# Changing a minibinder against a thioredoxin domain-containing protein

The binder covers a surface of this thioredoxin domain-containing protein formed mostly by loops and a short stretch of helix, where exposed hydrophobic side chains lie among glycines and charged residues.

Target sequence: MKKLIAIILAGALIWAGVNFYNTKKEEKERKAKQAELQEKEVLPQVGFKAPNITLKGLDGKLYSLNDAKGKPYVINFWASWCGPCEMEAPDLVRLYDKYKKDVEIFAVNATIGDPVQEASAFADRHGFKFPVLLDMDGVAGLDYKVFSLPTTFFVNKDGIIVDQARGVLPPDQLEEKFKKIIEN

Starting binder, 72 residues: QDIANDPELRALMVDLYRMFMRDRASAEEMRAYINENFTPEQKEAFLRLYGEPFYARSRGPAFFEELRRLIQ

Structure prediction before any mutation:
Amino acid sequence: MKKLIAIILAGALIWAGVNFYNTKKEEKERKAKQAELQEKEVLPQVGFKAPNITLKGLDGKLYSLNDAKGKPYVINFWASWCGPCEMEAPDLVRLYDKYKKDVEIFAVNATIGDPVQEASAFADRHGFKFPVLLDMDGVAGLDYKVFSLPTTFFVNKDGIIVDQARGVLPPDQLEEKFKKIIEN
Amino acid sequence: QDIANDPELRALMVDLYRMFMRDRASAEEMRAYINENFTPEQKEAFLRLYGEPFYARSRGPAFFEELRRLIQ
Repeated sequence: MKKLIAIILAGALIWAGVNFYNTKKEEKERKAKQAELQEKEVLPQVGFKAPNITLKGLDGKLYSLNDAKGKPYVINFWASWCGPCEMEAPDLVRLYDKYKKDVEIFAVNATIGDPVQEASAFADRHGFKFPVLLDMDGVAGLDYKVFSLPTTFFVNKDGIIVDQARGVLPPDQLEEKFKKIIEN
Repeated sequence: QDIANDPELRALMVDLYRMFMRDRASAEEMRAYINENFTPEQKEAFLRLYGEPFYARSRGPAFFEELRRLIQ
């Protein structure tokens, strides 16, 4: 009788100890993962969380990058007076038509230095069908450290900037970057 | 990250960005604004956060090298 009780108690203690150890190990791993995610800084740089933008669009609606909500998105900074932006616009429109089910595009106009009427005419001329956001105070451009146009950021579904382009890309390279954020 | 947590510095940086993008301000004009309106800590933060991007991309390396020296 005493030996059987001792075996049962020892087995229960071992099982409780193993269970406690596994629970603490899982909690430690979860906390470490949360700390890693919390340590990802918000910076306008590859490998970091994309800074949020909330701006009124050309259509009068309020847009936020957080509205993409688990979808990858492209942020394109442009101006109507920007010659290279004119060269890139047809490719951006074509790729949007091809990938719009899988990716959002936010076309951020440098409205601080670009009259809205000129931005509107540019968007109409090229047939922009994605949101055109008006950076009237320059806050989005500043937050993204945009000092040349065009500048494009490619953000994955987790909100991480995985690629950036300054200037016009060849169409095949631009498409590769769209595919990159869709696939990851 | 200092800029995200300092509303006064953020407002000053918006002013500089407007001067740069809309007004096409010279290095001297931007230096004067910084020296009149930024604290020493804000000047250091500006140089740390924006010196290199400005230097690499806008009006050439000489503009931002000059601005960096003039803020001292």

All structures and changes in binding described here are computed predictions, not laboratory measurements. Each step changes binder residues in the incumbent, the best design so far.

Step 1. The binder with Tyr17 to Trp and Phe20 to Arg is predicted to underperform the incumbent. In helix 1, Tyr17 lies against target Ile112, Gly138, Gly141, Leu142 and Phe147 and hydrogen-bonds to the backbone of target Val146, while Phe20 meets target Phe147. The variant cannot be placed reliably, but a bulkier ring and a new charge may both suit this patch poorly.

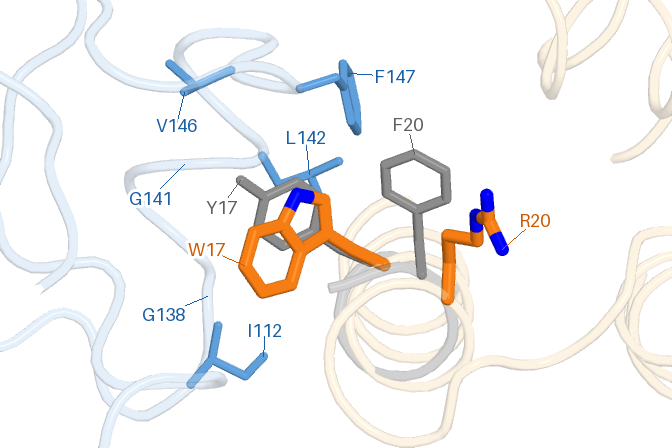
Tyr17 to Trp and Phe20 to Arg, overlaid on the earlier pose, with old side chains gray, new ones orange and target residues, including Leu142, Val146 and Phe147, blue. Throughout, dashed lines are the polar contacts of just the one model drawn; a bond that most other predictions lack is treated as absent in the text.

Step 2. Following Pro53 to Asp and Arg57 to Ser, the modelled complex is far more stable, and this design becomes the incumbent. In helix 3, Pro53 only grazes target Lys145, whereas Asp53 rests against target Lys145 and Phe147 and forms a salt bridge with target Arg166. In the following loop, Ser57 reaches target Phe147, where Arg57 has no lasting partner. Binder Ser58 also gains a backbone-to-backbone hydrogen bond with target Phe147 and touches target Ser148. Either change, or both, may let the loop settle closer.

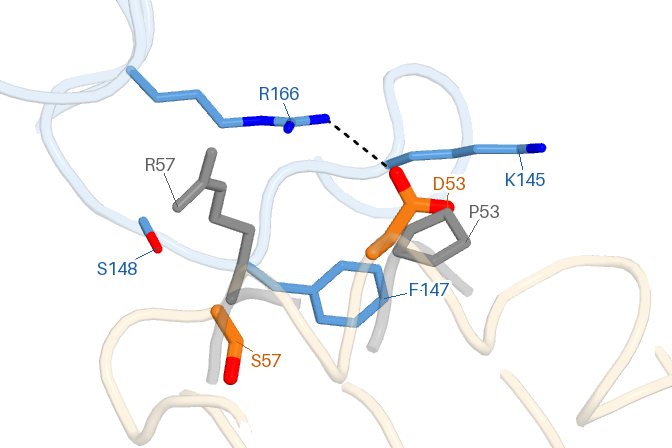
Pro53 to Asp and Arg57 to Ser, with target Lys145, Phe147, Ser148 and Arg166.

Step 3. With Tyr17 to Phe, Arg18 to Pro and Phe20 to Ile, the binder is expected to grip the target far worse. No dependable pose emerges. Phe17 lacks the hydroxyl for bonding to target Val146, Ile20 offers target Phe147 no ring, and proline probably distorts helix 1 where Arg18 meets target Ile112.

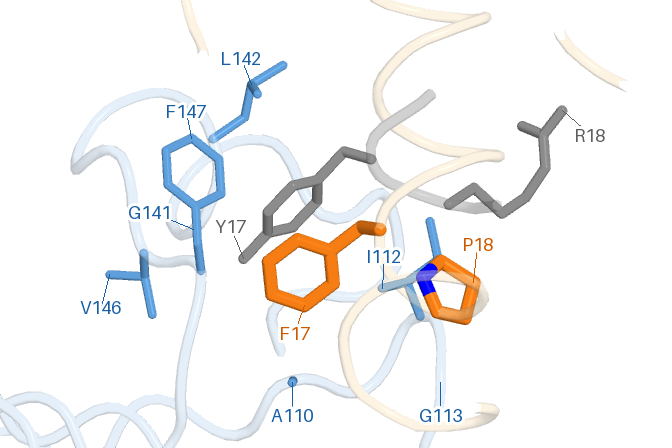
Tyr17 to Phe and Arg18 to Pro, near target Ile112, Leu142, Val146 and Phe147.

Step 4. Incorporating Arg22 to Glu and Asp53 to Pro sharply reduces predicted affinity. Arg22 in helix 1 lies along target Ile112 and Gly113, which the shorter glutamate hardly reaches. Pro53 keeps the packing but gives up the salt bridge to target Arg166, which binder Glu52 takes over. That compensation points toward position 22 as the cost, without isolating it.

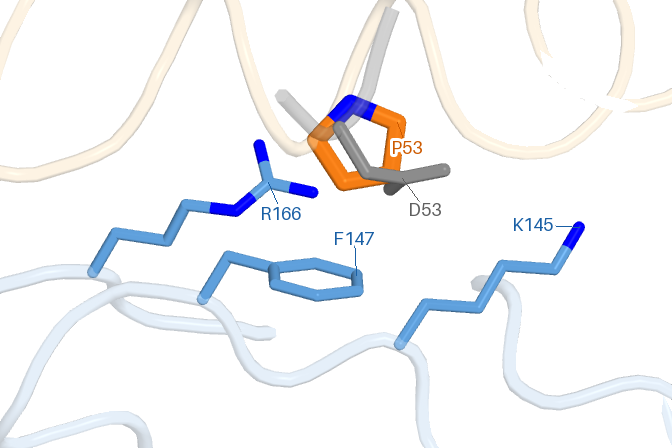
Asp53 to Pro, with target Lys145, Phe147 and Arg166.

Step 5. Bearing Arg24 to Glu and Ser58 to Asp, the binder is predicted to bind less strongly. Both loop positions disengage, 24 from target Trp81 and 58 from its hydrogen bonds with target Phe147 and Ser148. Binder Arg22 also loses its contacts, and new ones made by binder Tyr17 and Met21 apparently do not compensate.

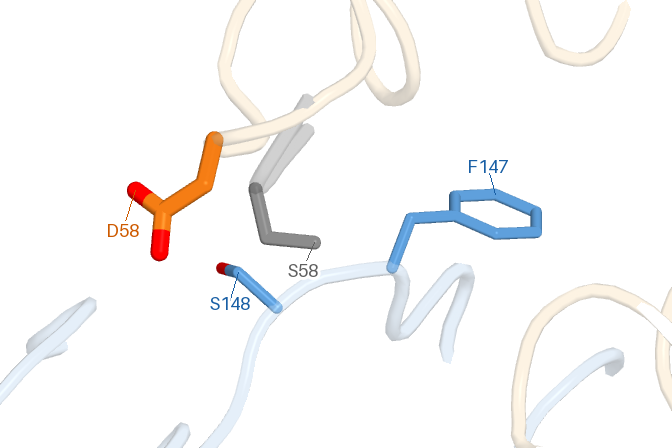
Ser58 to Asp, beside target Phe147 and Ser148.

Step 6. For Arg24 to Tyr, Leu49 to Asp and Tyr50 to Asp, the model expects binding to fall steeply. In the incumbent's helix 3, the Leu49 backbone hydrogen-bonds to target Lys145, and Tyr50 covers target Leu142, Lys145 and Phe147. The variant's placement is uncertain, but a small, charged aspartate is probably a poor substitute for that ring.

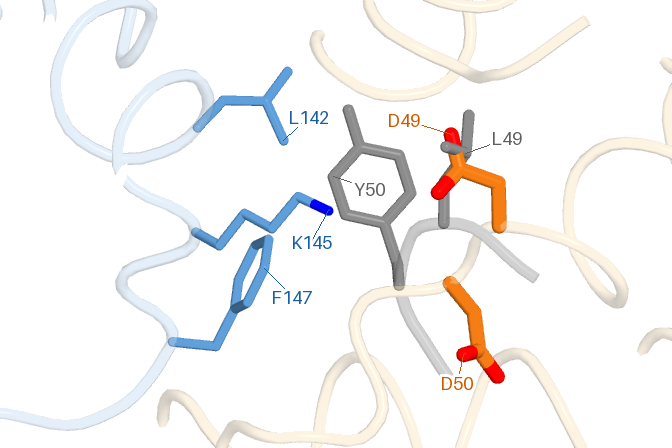
Leu49 to Asp and Tyr50 to Asp, with target Leu142, Lys145 and Phe147.

Step 7. The binder with Arg10 to Val, Tyr50 to Phe and Phe54 to Val is predicted to underperform the incumbent badly, and it finds no convincing pose. Valine cannot reproduce the salt bridge from Arg10 in helix 1 to target Asp143. In helix 3, position 50 loses its hydroxyl and position 54 its ring against target Phe147. Any of these losses could matter.

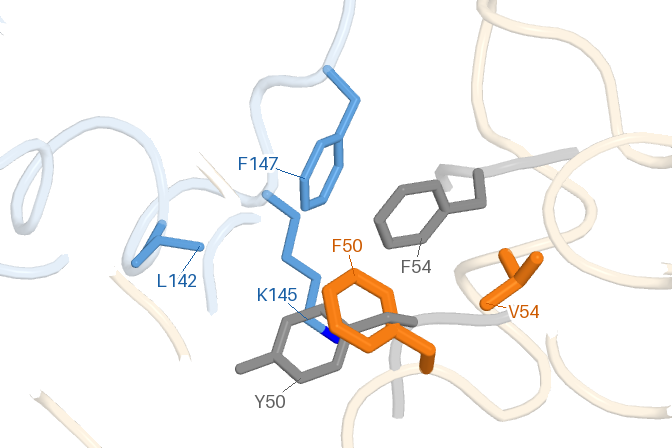
Tyr50 to Phe and Phe54 to Val, with target Leu142, Lys145 and Phe147.

Step 8. Following Arg18 to Leu and Phe54 to Glu, the modelled complex is less stable. Leu18 only brushes target Ile112, and Glu54 trades packing against target Phe147 for a backbone hydrogen bond with target Arg166. The binder shifts, breaking its salt bridge to target Asp143, and its Tyr17 bonds to target Gly138 and Leu142 instead of Val146. The new bonds seem not to repay the losses.

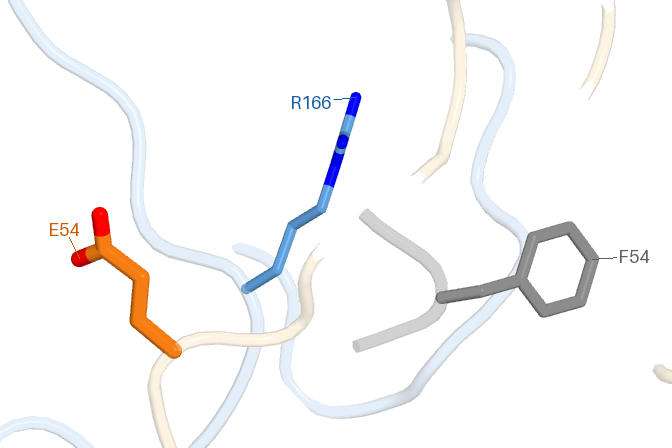
Phe54 to Glu near target Arg166, with the old binder overlaid on the new pose.

Step 9. With Val14 to Glu, Tyr17 to Thr and Arg24 to Tyr, the predicted grip is far worse, and the binding geometry is unresolved. Threonine is probably too short to fill the space of Tyr17. Val14 in helix 1 skims target Asp137 and Leu142, so glutamate there may also face charge repulsion.

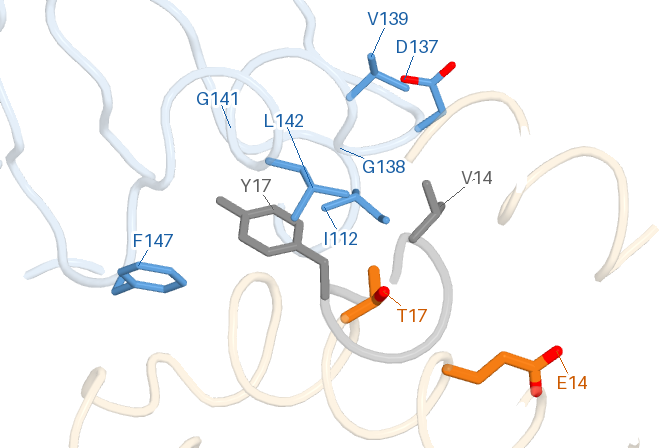
Val14 to Glu and Tyr17 to Thr, near target Asp137, Gly138, Leu142 and Phe147.

Step 10. Incorporating Val14 to Leu, Asp53 to Pro and Phe54 to Leu boosts predicted affinity, and all three are carried forward. The longer Leu14 nestles against target Val139 and Leu142, a plausible hydrophobic source of the gain. Leu54 still meets target Phe147, Pro53 keeps its position's packing, and binder Glu52 again pairs with target Arg166. Asp53 is therefore dispensable here, which strengthens the suspicion about Glu22 in step 4.

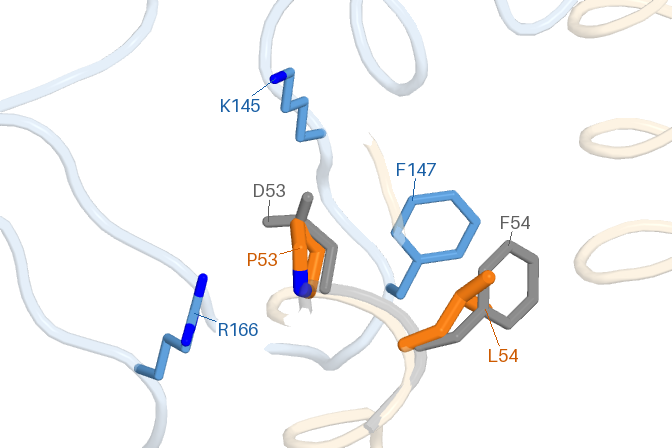
Asp53 to Pro and Phe54 to Leu, with target Lys145, Phe147 and Arg166.

Step 11. Bearing Arg10 to Pro and Arg22 to Leu, the binder is expected to bind much less strongly, with no trustworthy pose. Proline removes the charge that pairs with target Asp143 and may disturb helix 1, while leucine may lack the reach to cover target Ile112 and Gly113.

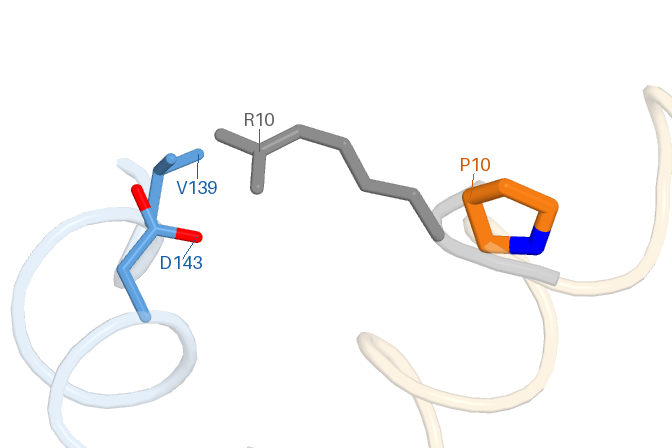
Arg10 to Pro, beside target Val139 and Asp143.

Step 12. For Phe20 to Glu and Glu52 to Leu, computed binding falls sharply. Glu20 still touches target Phe147, but sets a carboxylate against a nonpolar ring, which is probably costly. Leu52 abandons the salt bridge with target Arg166, and binder Tyr17 loses its hold on target Leu142 and Val146, hydrogen bond included.

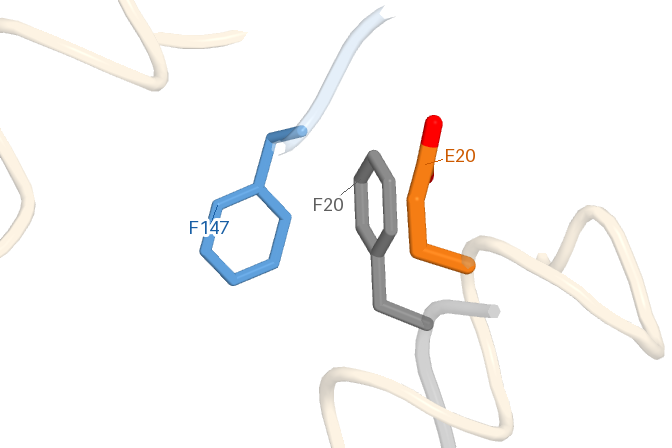
Phe20 to Glu, beside target Phe147.

Step 13. The binder with Leu14 to Tyr and Glu52 to Lys is predicted to trail the incumbent by a wide margin. Its position on the target is unclear. Tyrosine may be too bulky beside target Val139 and Leu142, and lysine would confront target Arg166 with a like charge.

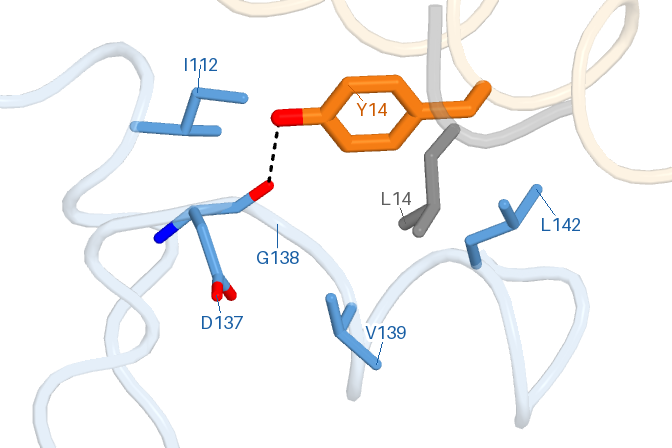
Leu14 to Tyr, near target Asp137, Val139 and Leu142.

Step 14. Following Tyr17 to Asn and Arg24 to Lys, the modelled complex is far less stable and has no well-defined arrangement. Asparagine can form hydrogen bonds but cannot span the target surface from Gly138 to Phe147 as a ring does. That seems the likelier cause, although lysine may also pack less well than Arg24 against target Trp81.

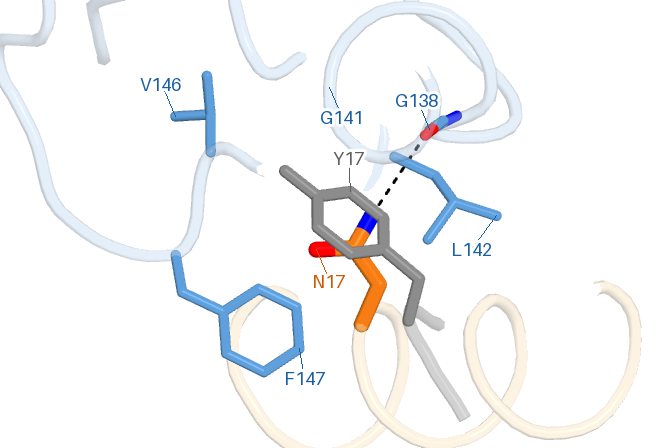
Tyr17 to Asn, with target Gly138, Gly141, Leu142, Val146 and Phe147.

Step 15. With Arg10 to Pro, Arg18 to Lys and Leu54 to Arg, the binder is predicted to grip far worse. Lys18 preserves the contact with target Ile112, but Pro10 cannot pair with target Asp143, and Arg54 leaves target Phe147. Binder Glu52 also loses its salt bridge. These losses appear to outweigh some new packing elsewhere.

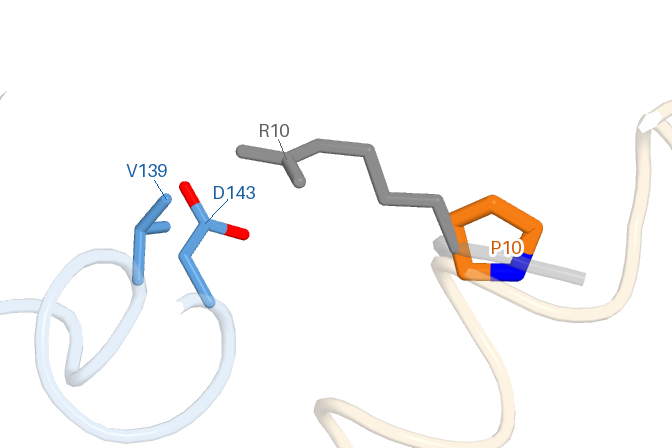
Arg10 to Pro, with target Val139 and Asp143.

Step 16. Incorporating Tyr17 to Phe, Glu52 to Leu and Ala56 to Leu greatly reduces expected affinity. Phe17 retains most of the ring's packing but loses the hydrogen bond to target Val146. Leu56 in helix 3 now leans on target Arg166, while Leu52 drops the salt bridge to it. Nonpolar contact seems unable to replace this pair of polar links.

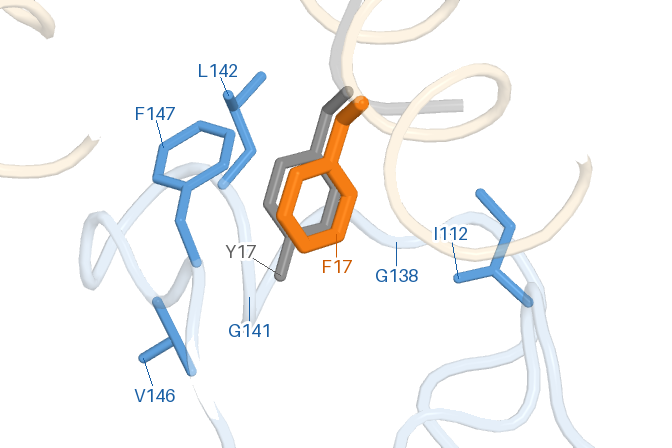
Tyr17 to Phe, near target Gly141, Leu142, Val146 and Phe147.

Step 17. Bearing Leu9 to Phe and Ala56 to His, the binder is predicted to bind more strongly, and both changes are kept. Ala56 scarcely reaches target Ser148 and Arg166, whereas His56 lies against that arginine, with binder Glu52 still bridging to it. This added contact may explain the gain. Position 9 in helix 1 has no persistent target contact before or after, so contacts cannot explain any part it plays.

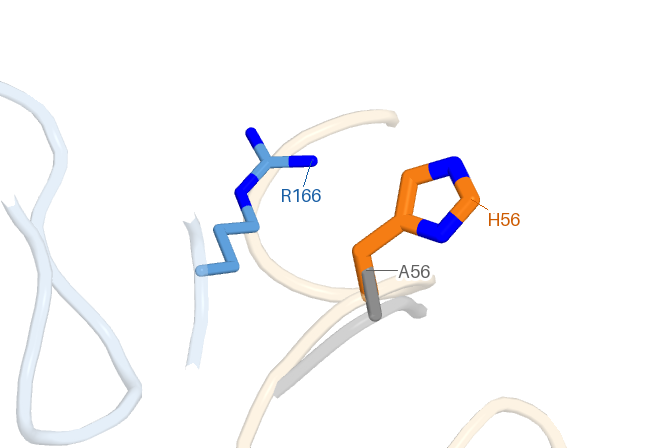
Ala56 to His, beside target Arg166.

The best design overall comes from step 17: QDIANDPEFRALMLDLYRMFMRDRASAEEMRAYINENFTPEQKEAFLRLYGEPLYHSSRGPAFFEELRRLIQ

It differs from the start by Leu9 to Phe, Val14 to Leu, Phe54 to Leu, Ala56 to His and Arg57 to Ser. It is predicted to bind far better, through a confidently modelled interface.

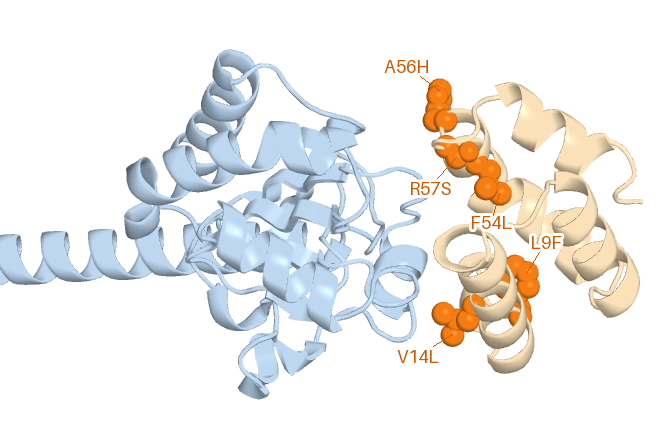
The whole final complex, with the target pale blue, the binder pale orange and side chains that differ from the start as orange spheres.

The predictions favor a binder that surrounds target Leu142 and Phe147 with hydrophobic side chains, although changes made in groups leave each position's share an inference. On the binder, this means Met13, a medium-sized aliphatic residue at 14, rings at 20 and 50, and a nonpolar residue at 54. Central to the patch is binder Tyr17, which combines broad packing with a hydrogen bond to the backbone of target Val146.

Around that core, the favored binder pairs Arg10 with target Asp143, offers target Arg166 an acidic partner such as Glu52 with His56 alongside, and extends long side chains from 18, 22 and 24 toward target Ile112, Gly113 and Trp81. Small serines at binder positions 57 and 58 appear to let the loop bond to the backbone of target Phe147. The predictions argue against replacing binder Tyr17, putting charges into the hydrophobic patch, placing proline at 10 or 18 in helix 1, or leaving target Asp143 or Arg166 without an opposite charge.